Side chains at the interface between a minibinder and RuvC

The binder covers a mixed surface of helices and loops on the Holliday junction nuclease RuvC, where a hydrophobic patch of methionine and phenylalanine lies beside a lysine-rich region. All the structures and binding changes described here come from computation, not experiment.

The target sequence is: MSSILGIDPGCSGALVMITARGTYIDHMDMPTIKVGTKSRVNGAAISAWLKKFHISHAYLEQVGAMPGQGTASMFTFGHAAGVAEGILQGLNIPYTLVTPQAWKKSAGLIGSDKDAARSRAIQLYPELRALDAKAKGQALADALLIARHGAGVNR

The starting minibinder, 92 residues long, is: PTREEMFENVIVFMDFVYDVIAEQFLSPEGEEKRDKAREIFEKYIREVVAAYENGESNEVLISIIEKYLEELKELDGDSENLDFFKVQLHQM

Backbone model:
């Protein structure tokens, strides 16, 4: 089955697979591994999971739109995005970087409450109980709306 | 950037700042601080939206965001994140 991948990067992020029509297939909370006292994205777990699917295209949220030097927290976001992008390249998965402005605008969420993406995703996927978790459900919702933006089904 | 582009960039900036700060409080011990950070975000997002809708200048939008960053700094004394965010704000 051909699938479209959406990625909300970061240790609190998520990966989601949908069909071209926007039907939910599967998701994974961003897998992490401890490196010293810090959590890092687990690239091996991502790679193993992606290999289970026939991915026609991936849409990865662009984090590197922020210029200059960052804090340790900001380096973690950049590292997570870099791991995801590197895996997509290594697996020959075609992909597009998506700005937060672009997917939020297509979803009608610019200036909305922090929980608005999750509420929209619950309306679209009422059977997807993973959305009920406040933090993890927010990340899954963002990944869903990123994928839907890429598939052209955000209306 | 146009007025609309600046508004969209500011909103995305505020979201990103919140995400960085909230990620510091993912442990169970940090739940109260996460809730407070969310309250601060929602207060200032409403002020920015209202200011934009009322035709206020980009300088007014920036001043609201400066207050947002100051309140977040008072919540969590990690000045390295907030100092970096202040620099980024002034490059917009």
């Amino acid at each position: 089955m051909s699938s479209i991948l959406g990625i909300d990067p970061g240790c609190s992020g998520a990966l989601v697979m949908i069909t071209a029509r926007g039907t939910y297939i599967d998701h994974m909370d961003m897998p992490t591994i401890k490196v010293g006292t810090k959590s890092r994205v687990n690239g091996a777990a991502i790679s193993a999971w992606l290999k289970k699917f026939h991915i026609s295209h991936a849409y990865l949220e662009q984090v590197g739109a922020m210029p200059g030097q960052g804090t340790a927290s900001m380096f973690t976001f950049g590292h997570a995005a870099g791991v995801a992008e590197g895996i997509l390249q290594g697996l020959n998965i075609p992909y597009t970087l998506v700005t937060p402005q672009a997917w939020k605008k297509s979803a009608g969420l610019i200036g909305s409450d922090k929980d608005a993406a999750r509420s929209r995703a619950i309306q679209l996927y009422p059977e997807l109980r993973a959305l009920d978790a406040k933090a993890k459900g927010q990340a899954l919702a963002d990944a869903l709306l990123i994928a839907r933006h890429g598939a052209g089904v955000n209306r | 950037p146009t007025r609309e582009e600046m508004f969209e960039n500011v909103i995305v900036f505020m979201d990103f700042v919140y995400d960085v700060i909230a990620e510091q409080f993912l442990s169970p011990e940090g739940e109260e601080k996460r809730d407070k950070a969310r309250e601060i975000f929602e207060k200032y997002i409403r002020e920015v939206v209202a200011a934009y809708e009322n035709g206020e200048s980009n300088e007014v939008l920036i001043s609201i965001i400066e207050k947002y960053l100051e309140e977040l700094k008072e919540l969590d004394g990690d000045s390295e994140n907030l100092d970096f965010f202040k620099v980024q704000l002034h490059q917009m």

Binder helix 1 spans both regions, with F16 against target M74 and F77, and D15 forming salt bridges to target K104 and K114. Helix 2 runs past the target loop from G111 to K114, while helix 4 covers the target stretch from M66 to M74. Every mutation is in the binder, and each mutant is compared with the parent sequence, meaning the best design so far.

With N to L at position 9 and D to Q at position 15, the first mutant is predicted to bind far more weakly. In the parent sequence, N9 hydrogen-bonds to target Q101, which a leucine side chain cannot do, and glutamine lacks the charge that D15 offers the target lysines. Either loss could matter, but the mutant cannot be placed reliably on the target.

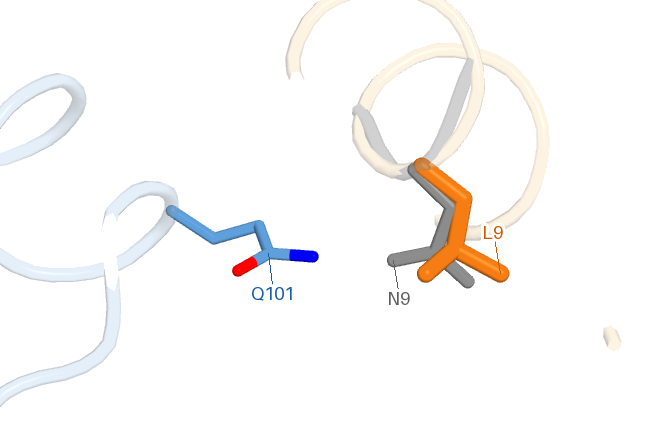
N to L at position 9, overlaid on the parent pose near target Q101, with the old side chain gray, the new one orange and target residues blue. These views use one predicted model apiece and draw its polar contacts as dashes; the text goes by what most predictions agree on, which may be fewer bonds.

Combining F to I at position 7 with I to F at position 11 is predicted to be damaging. The original helix 1 residues rest on target I110 and G111, respectively. Moving the aromatic ring along by one turn may spoil that fit, though there is no dependable model of the new contacts.

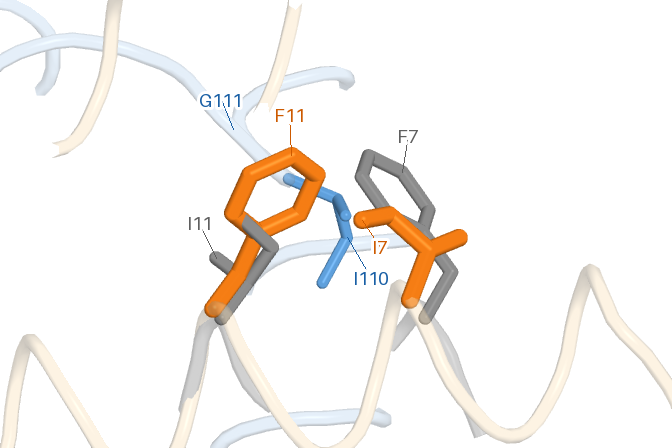
F to I at position 7 and I to F at position 11, beside target I110 and G111.

The mutant with D to E at position 15 and V to H at position 49 is predicted to bind much worse. Glutamate keeps the charge but extends it by a carbon, while histidine puts a larger, polar ring where valine meets target G111. Salt-bridge geometry or crowding could be responsible, and the uncertain pose cannot distinguish them.

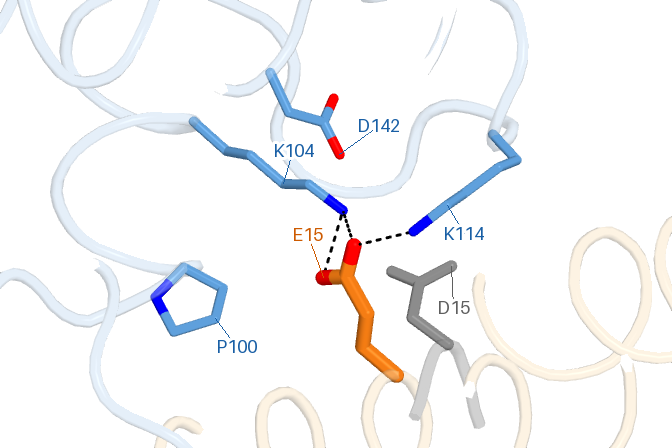
D to E at position 15, with target P100, K104, K114 and D142.

Changing E to L at position 80 and Q to S at position 91 is predicted to be tolerated, without gain. On helix 4, position 80 loses its contact with target T71, and S91 only grazes target P67 and G68. The E80 contact appears dispensable here, and the parent sequence stays.

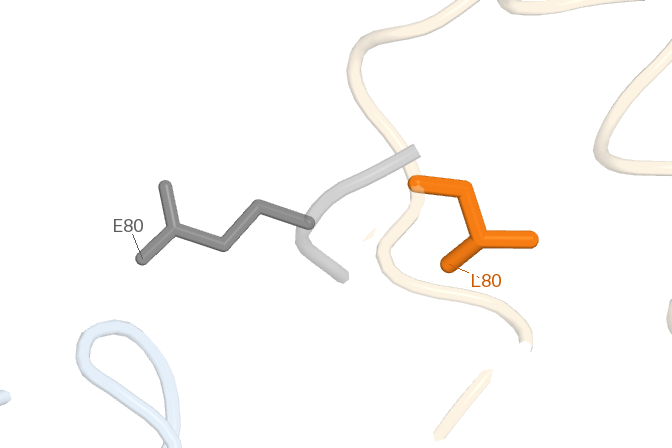
E to L at position 80, with the old binder overlaid on the new pose and no target residue near enough to draw.

When L to Y at position 26 accompanies E to L at position 80, the design is predicted to bind more weakly. Binder L26, on helix 1, just reaches target S12. Since L80 is tolerated in the previous mutant, the bulky tyrosine is the likelier cause, but no trustworthy pose confirms this.

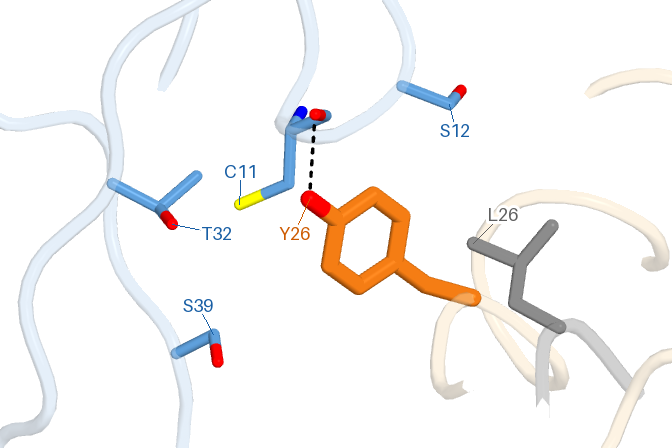
L to Y at position 26, near target C11, S12, T32 and S39.

The pair D to G at position 15 and E to V at position 42 is predicted to be severely damaging. Valine removes an acid lying close to target D113, which might relieve repulsion. Glycine, however, removes the partner of target K104 and K114 and tends to loosen a helix. That cost plausibly dominates, although the mutant's placement is unresolved.

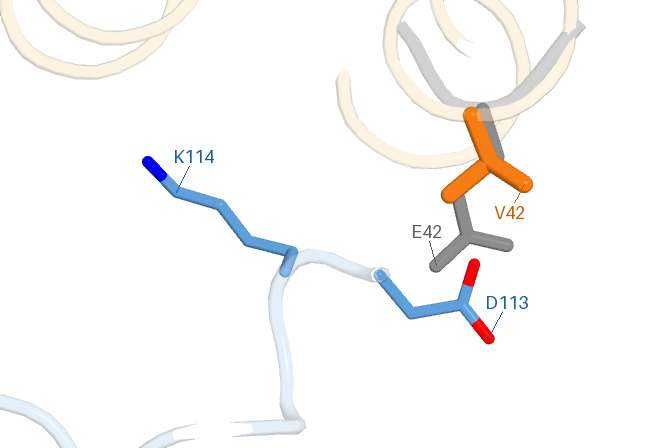
E to V at position 42, overlaid on the parent pose beside target D113 and K114.

With R to W at position 34 and E to N at position 42, the binder is predicted to bind more tightly. On helix 2, R34 has no lasting target contact, whereas W34 lies against target K134 and A135. Neutral N42 settles against target D113, where glutamate faces a like charge, and hydrogen-bonds to target D115 and the K114 backbone. Added packing and relieved repulsion may both contribute. This mutant becomes the parent sequence.

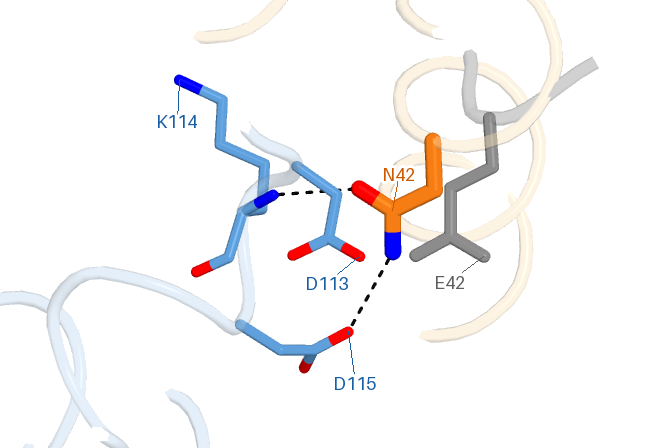
E to N at position 42, with target D113, K114 and D115.

Mutating F to N at position 16 and F to L at position 84 gives a design predicted to bind worse. Binder F16 covers target G64, M66 and M74, and binder F84 covers target Q69 to T71 and M74. Their smaller replacements only brush the surface, suggesting that this patch needs broad hydrophobic side chains.

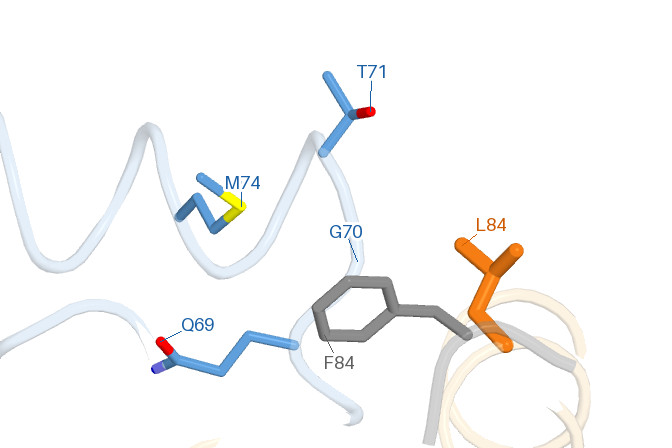
F to L at position 84, with target Q69, G70, T71 and M74.

For D to V at position 15 with R to D at position 38, the prediction is much weaker binding. Valine cannot form salt bridges to target K104 and K114. The charge reversal at position 38 also removes a salt bridge that arginine makes to target D115 in this parent sequence, so both mutations may share the cost.

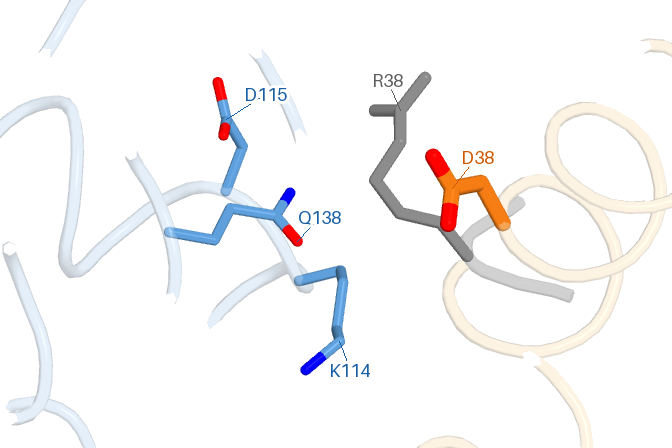
R to D at position 38, near target K114, D115 and Q138.

A mutant carrying Y to Q at position 18 and D to M at position 19 is predicted to bind far worse. Glutamine still rests on target K114, as tyrosine does. Methionine keeps contact with target F77, adds target V63 and removes a like charge near target E61. These contacts do not explain so large a loss.

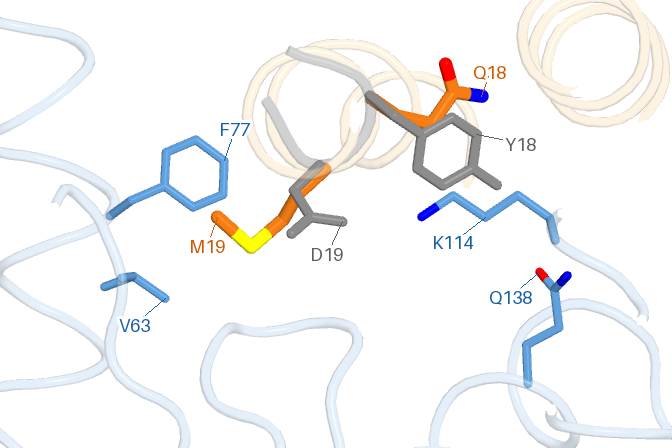
Y to Q at position 18 and D to M at position 19, with target V63, F77, K114 and Q138.

Together, I to A at position 11 and R to S at position 38 are predicted to be advantageous. Position 11 remains in light contact with the target loop, and serine gives up the salt bridge to target D115. Elsewhere, binder F7 regains target I110 and binder E8 regains its salt bridge to target K105, so the smaller side chains may let helix 1 seat better. Both mutations enter the parent sequence.

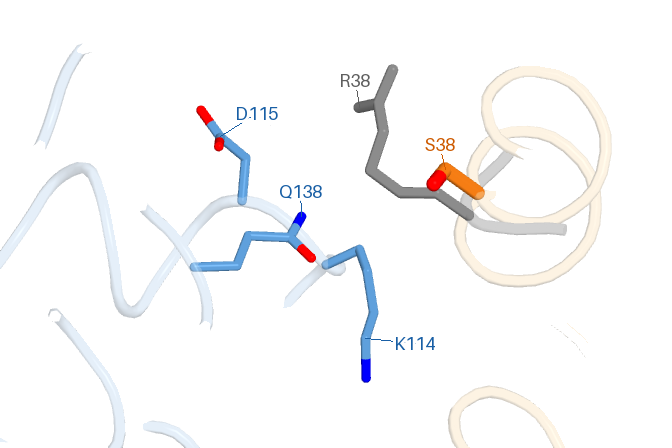
R to S at position 38, near target K114, D115 and Q138.

Introducing N to I at position 81 and Q to F at position 88 leaves predicted binding about the same. Isoleucine loses the hydrogen bonds to target T71 and S73, while position 88 shifts its packing from target M66 to P67. The new ring contact may offset the polar losses. Neither mutation is kept.

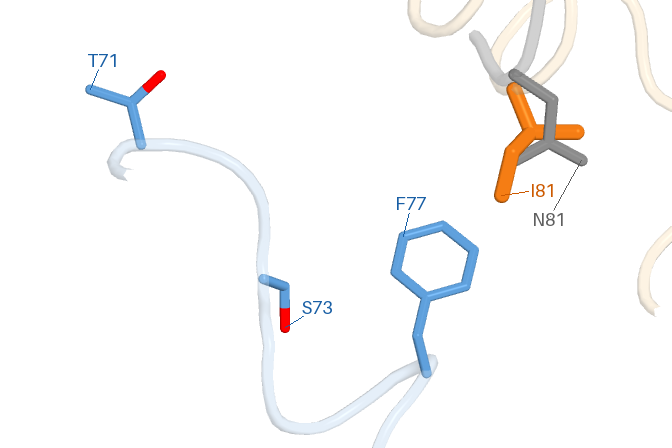
N to I at position 81, with target T71, S73 and F77.

With W to Y at position 34 and H to L at position 90, the mutant is predicted to bind better. Tyrosine preserves the ring contact with target K134 and A135 and hydrogen-bonds to target Q138, which tryptophan only leans against. Neither residue at position 90 holds a target contact, making tyrosine the more plausible contributor, though it is not tested alone. Both pass into the parent sequence.

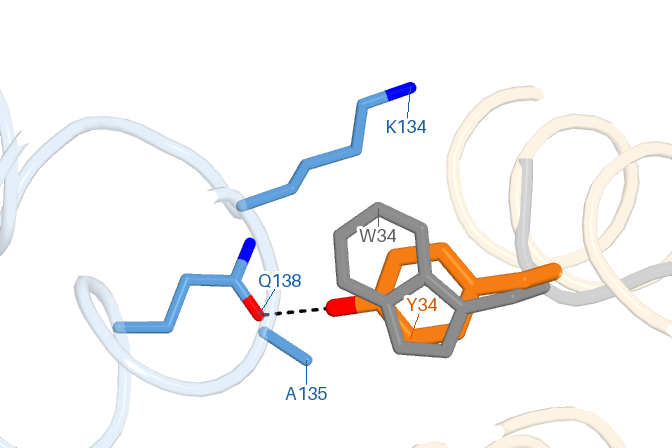
W to Y at position 34, with target K134, A135 and Q138.

The combination of D to P at position 15 and Q to S at position 88 is predicted to be highly damaging. Proline loses the salt bridges to target K104 and K114 and may distort helix 1. Serine trades contacts with target M66 and P67 for packing and a backbone hydrogen bond at target G68, which looks the milder change.

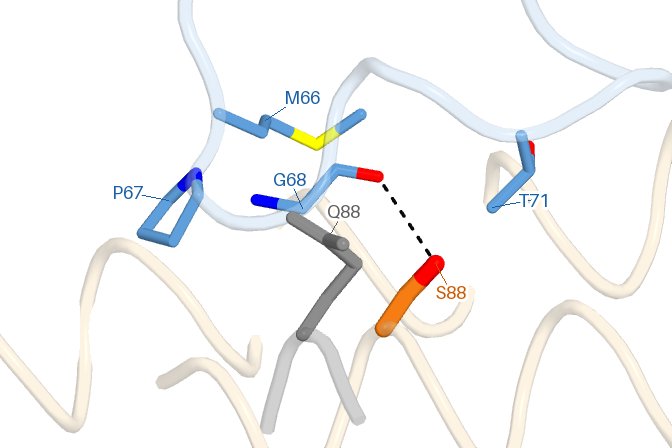
Q to S at position 88, with target M66, P67, G68 and T71.

After D to G at position 76 and L to H at position 90, the design is predicted to bind more tightly. Neither position engages the target steadily before or after, so the contacts offer no explanation. Glycine might ease the backbone geometry of its binder loop, but that is conjecture. This mutant, with its original H90 restored, becomes the parent sequence.

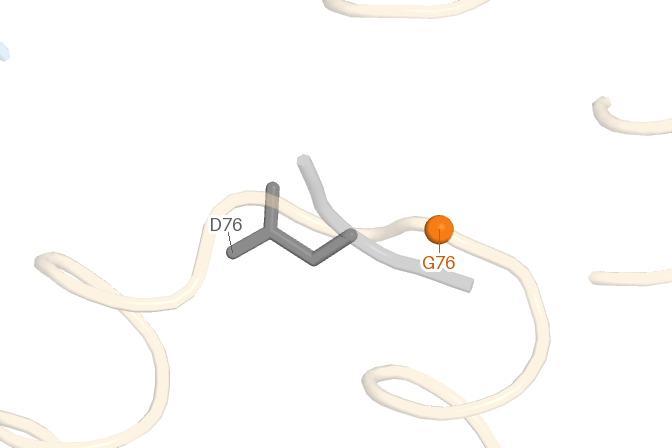
D to G at position 76, with no target residue close enough to show.

Pairing N to Y at position 9 with E to N at position 80 yields a mutant predicted to bind more weakly. Tyrosine exchanges the hydrogen bond to target Q101 for packing against target M66, and N80 scarcely reaches target T71. Because losing the E80 contact is tolerated in an earlier mutant, position 9 is the stronger suspect.

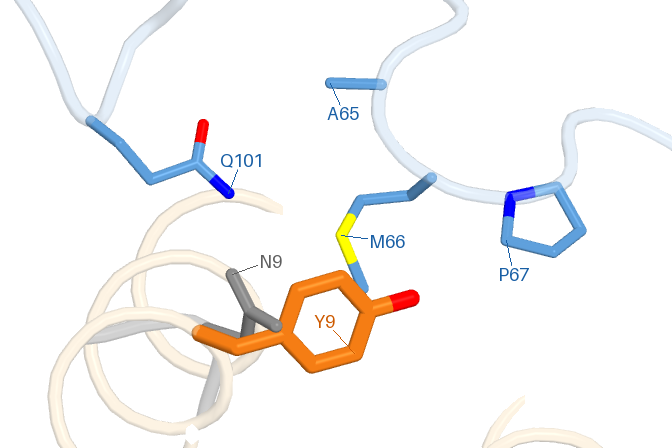
N to Y at position 9, with target A65, M66, P67 and Q101.

The mutations Y to E at position 18 and I to S at position 45 are predicted to be roughly neutral. Binder E18 gains a salt bridge to target K114 as binder D15 and D19 lose theirs, so the lysine seems simply to change partners. Serine replaces packing on target G111 with a hydrogen bond to its backbone. The parent sequence is unchanged.

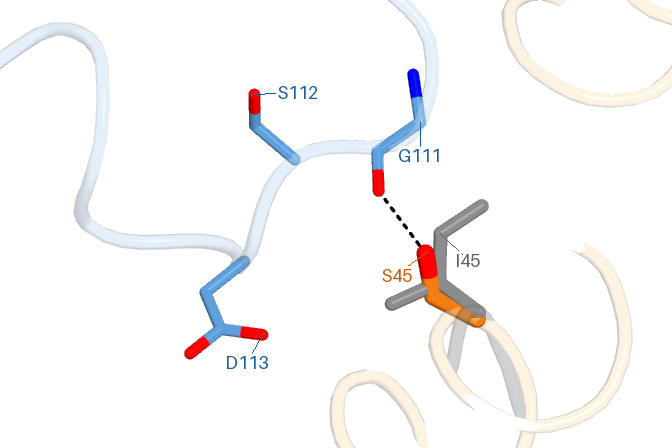
I to S at position 45, beside target G111, S112 and D113.

The best design overall is predicted to bind far better than the start. It carries I to A at position 11, R to Y at position 34, R to S at position 38, E to N at position 42 and D to G at position 76.

Its sequence is: PTREEMFENVAVFMDFVYDVIAEQFLSPEGEEKYDKASEIFNKYIREVVAAYENGESNEVLISIIEKYLEELKELGGDSENLDFFKVQLHQM

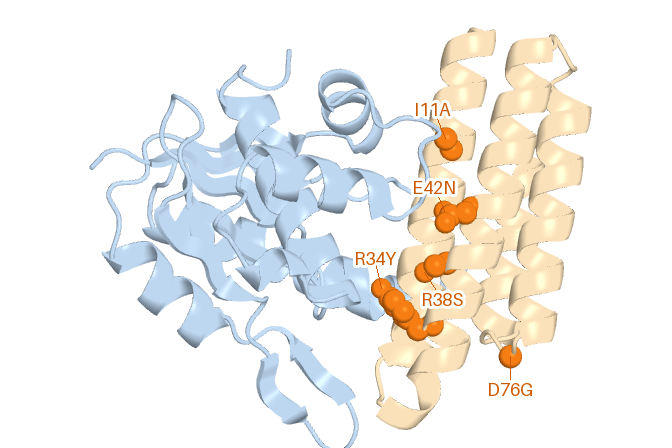
The final complex, with RuvC pale blue, the binder pale orange and side chains that differ from the start as orange spheres.

The predictions favor a binder that meets the lysines of RuvC with acids. Aspartate at position 15, facing target K104 and K114, is the clearest case: every mutant replacing it fares far worse, even with glutamate, although each also carries another mutation. Binder E4 and E8 pair with target K105, and binder E31 and D35 with target K134. The predictions also favor keeping binder D19 and a small hydrogen-bonding residue at position 9.

Over the hydrophobic patch around target M66 and M74, the models favor aromatic rings at binder positions 16 and 84. On helix 2, they favor a ring that can hydrogen-bond at position 34 and a neutral amide at position 42, with small residues at position 38 and at position 11 on helix 1. Because these preferences come from paired mutations, individual credit remains uncertain. The changes to avoid are replacing D15, shrinking the rings at positions 16 and 84 together, adding bulk at positions 9 or 26, and pointing acids toward target D113 and D115.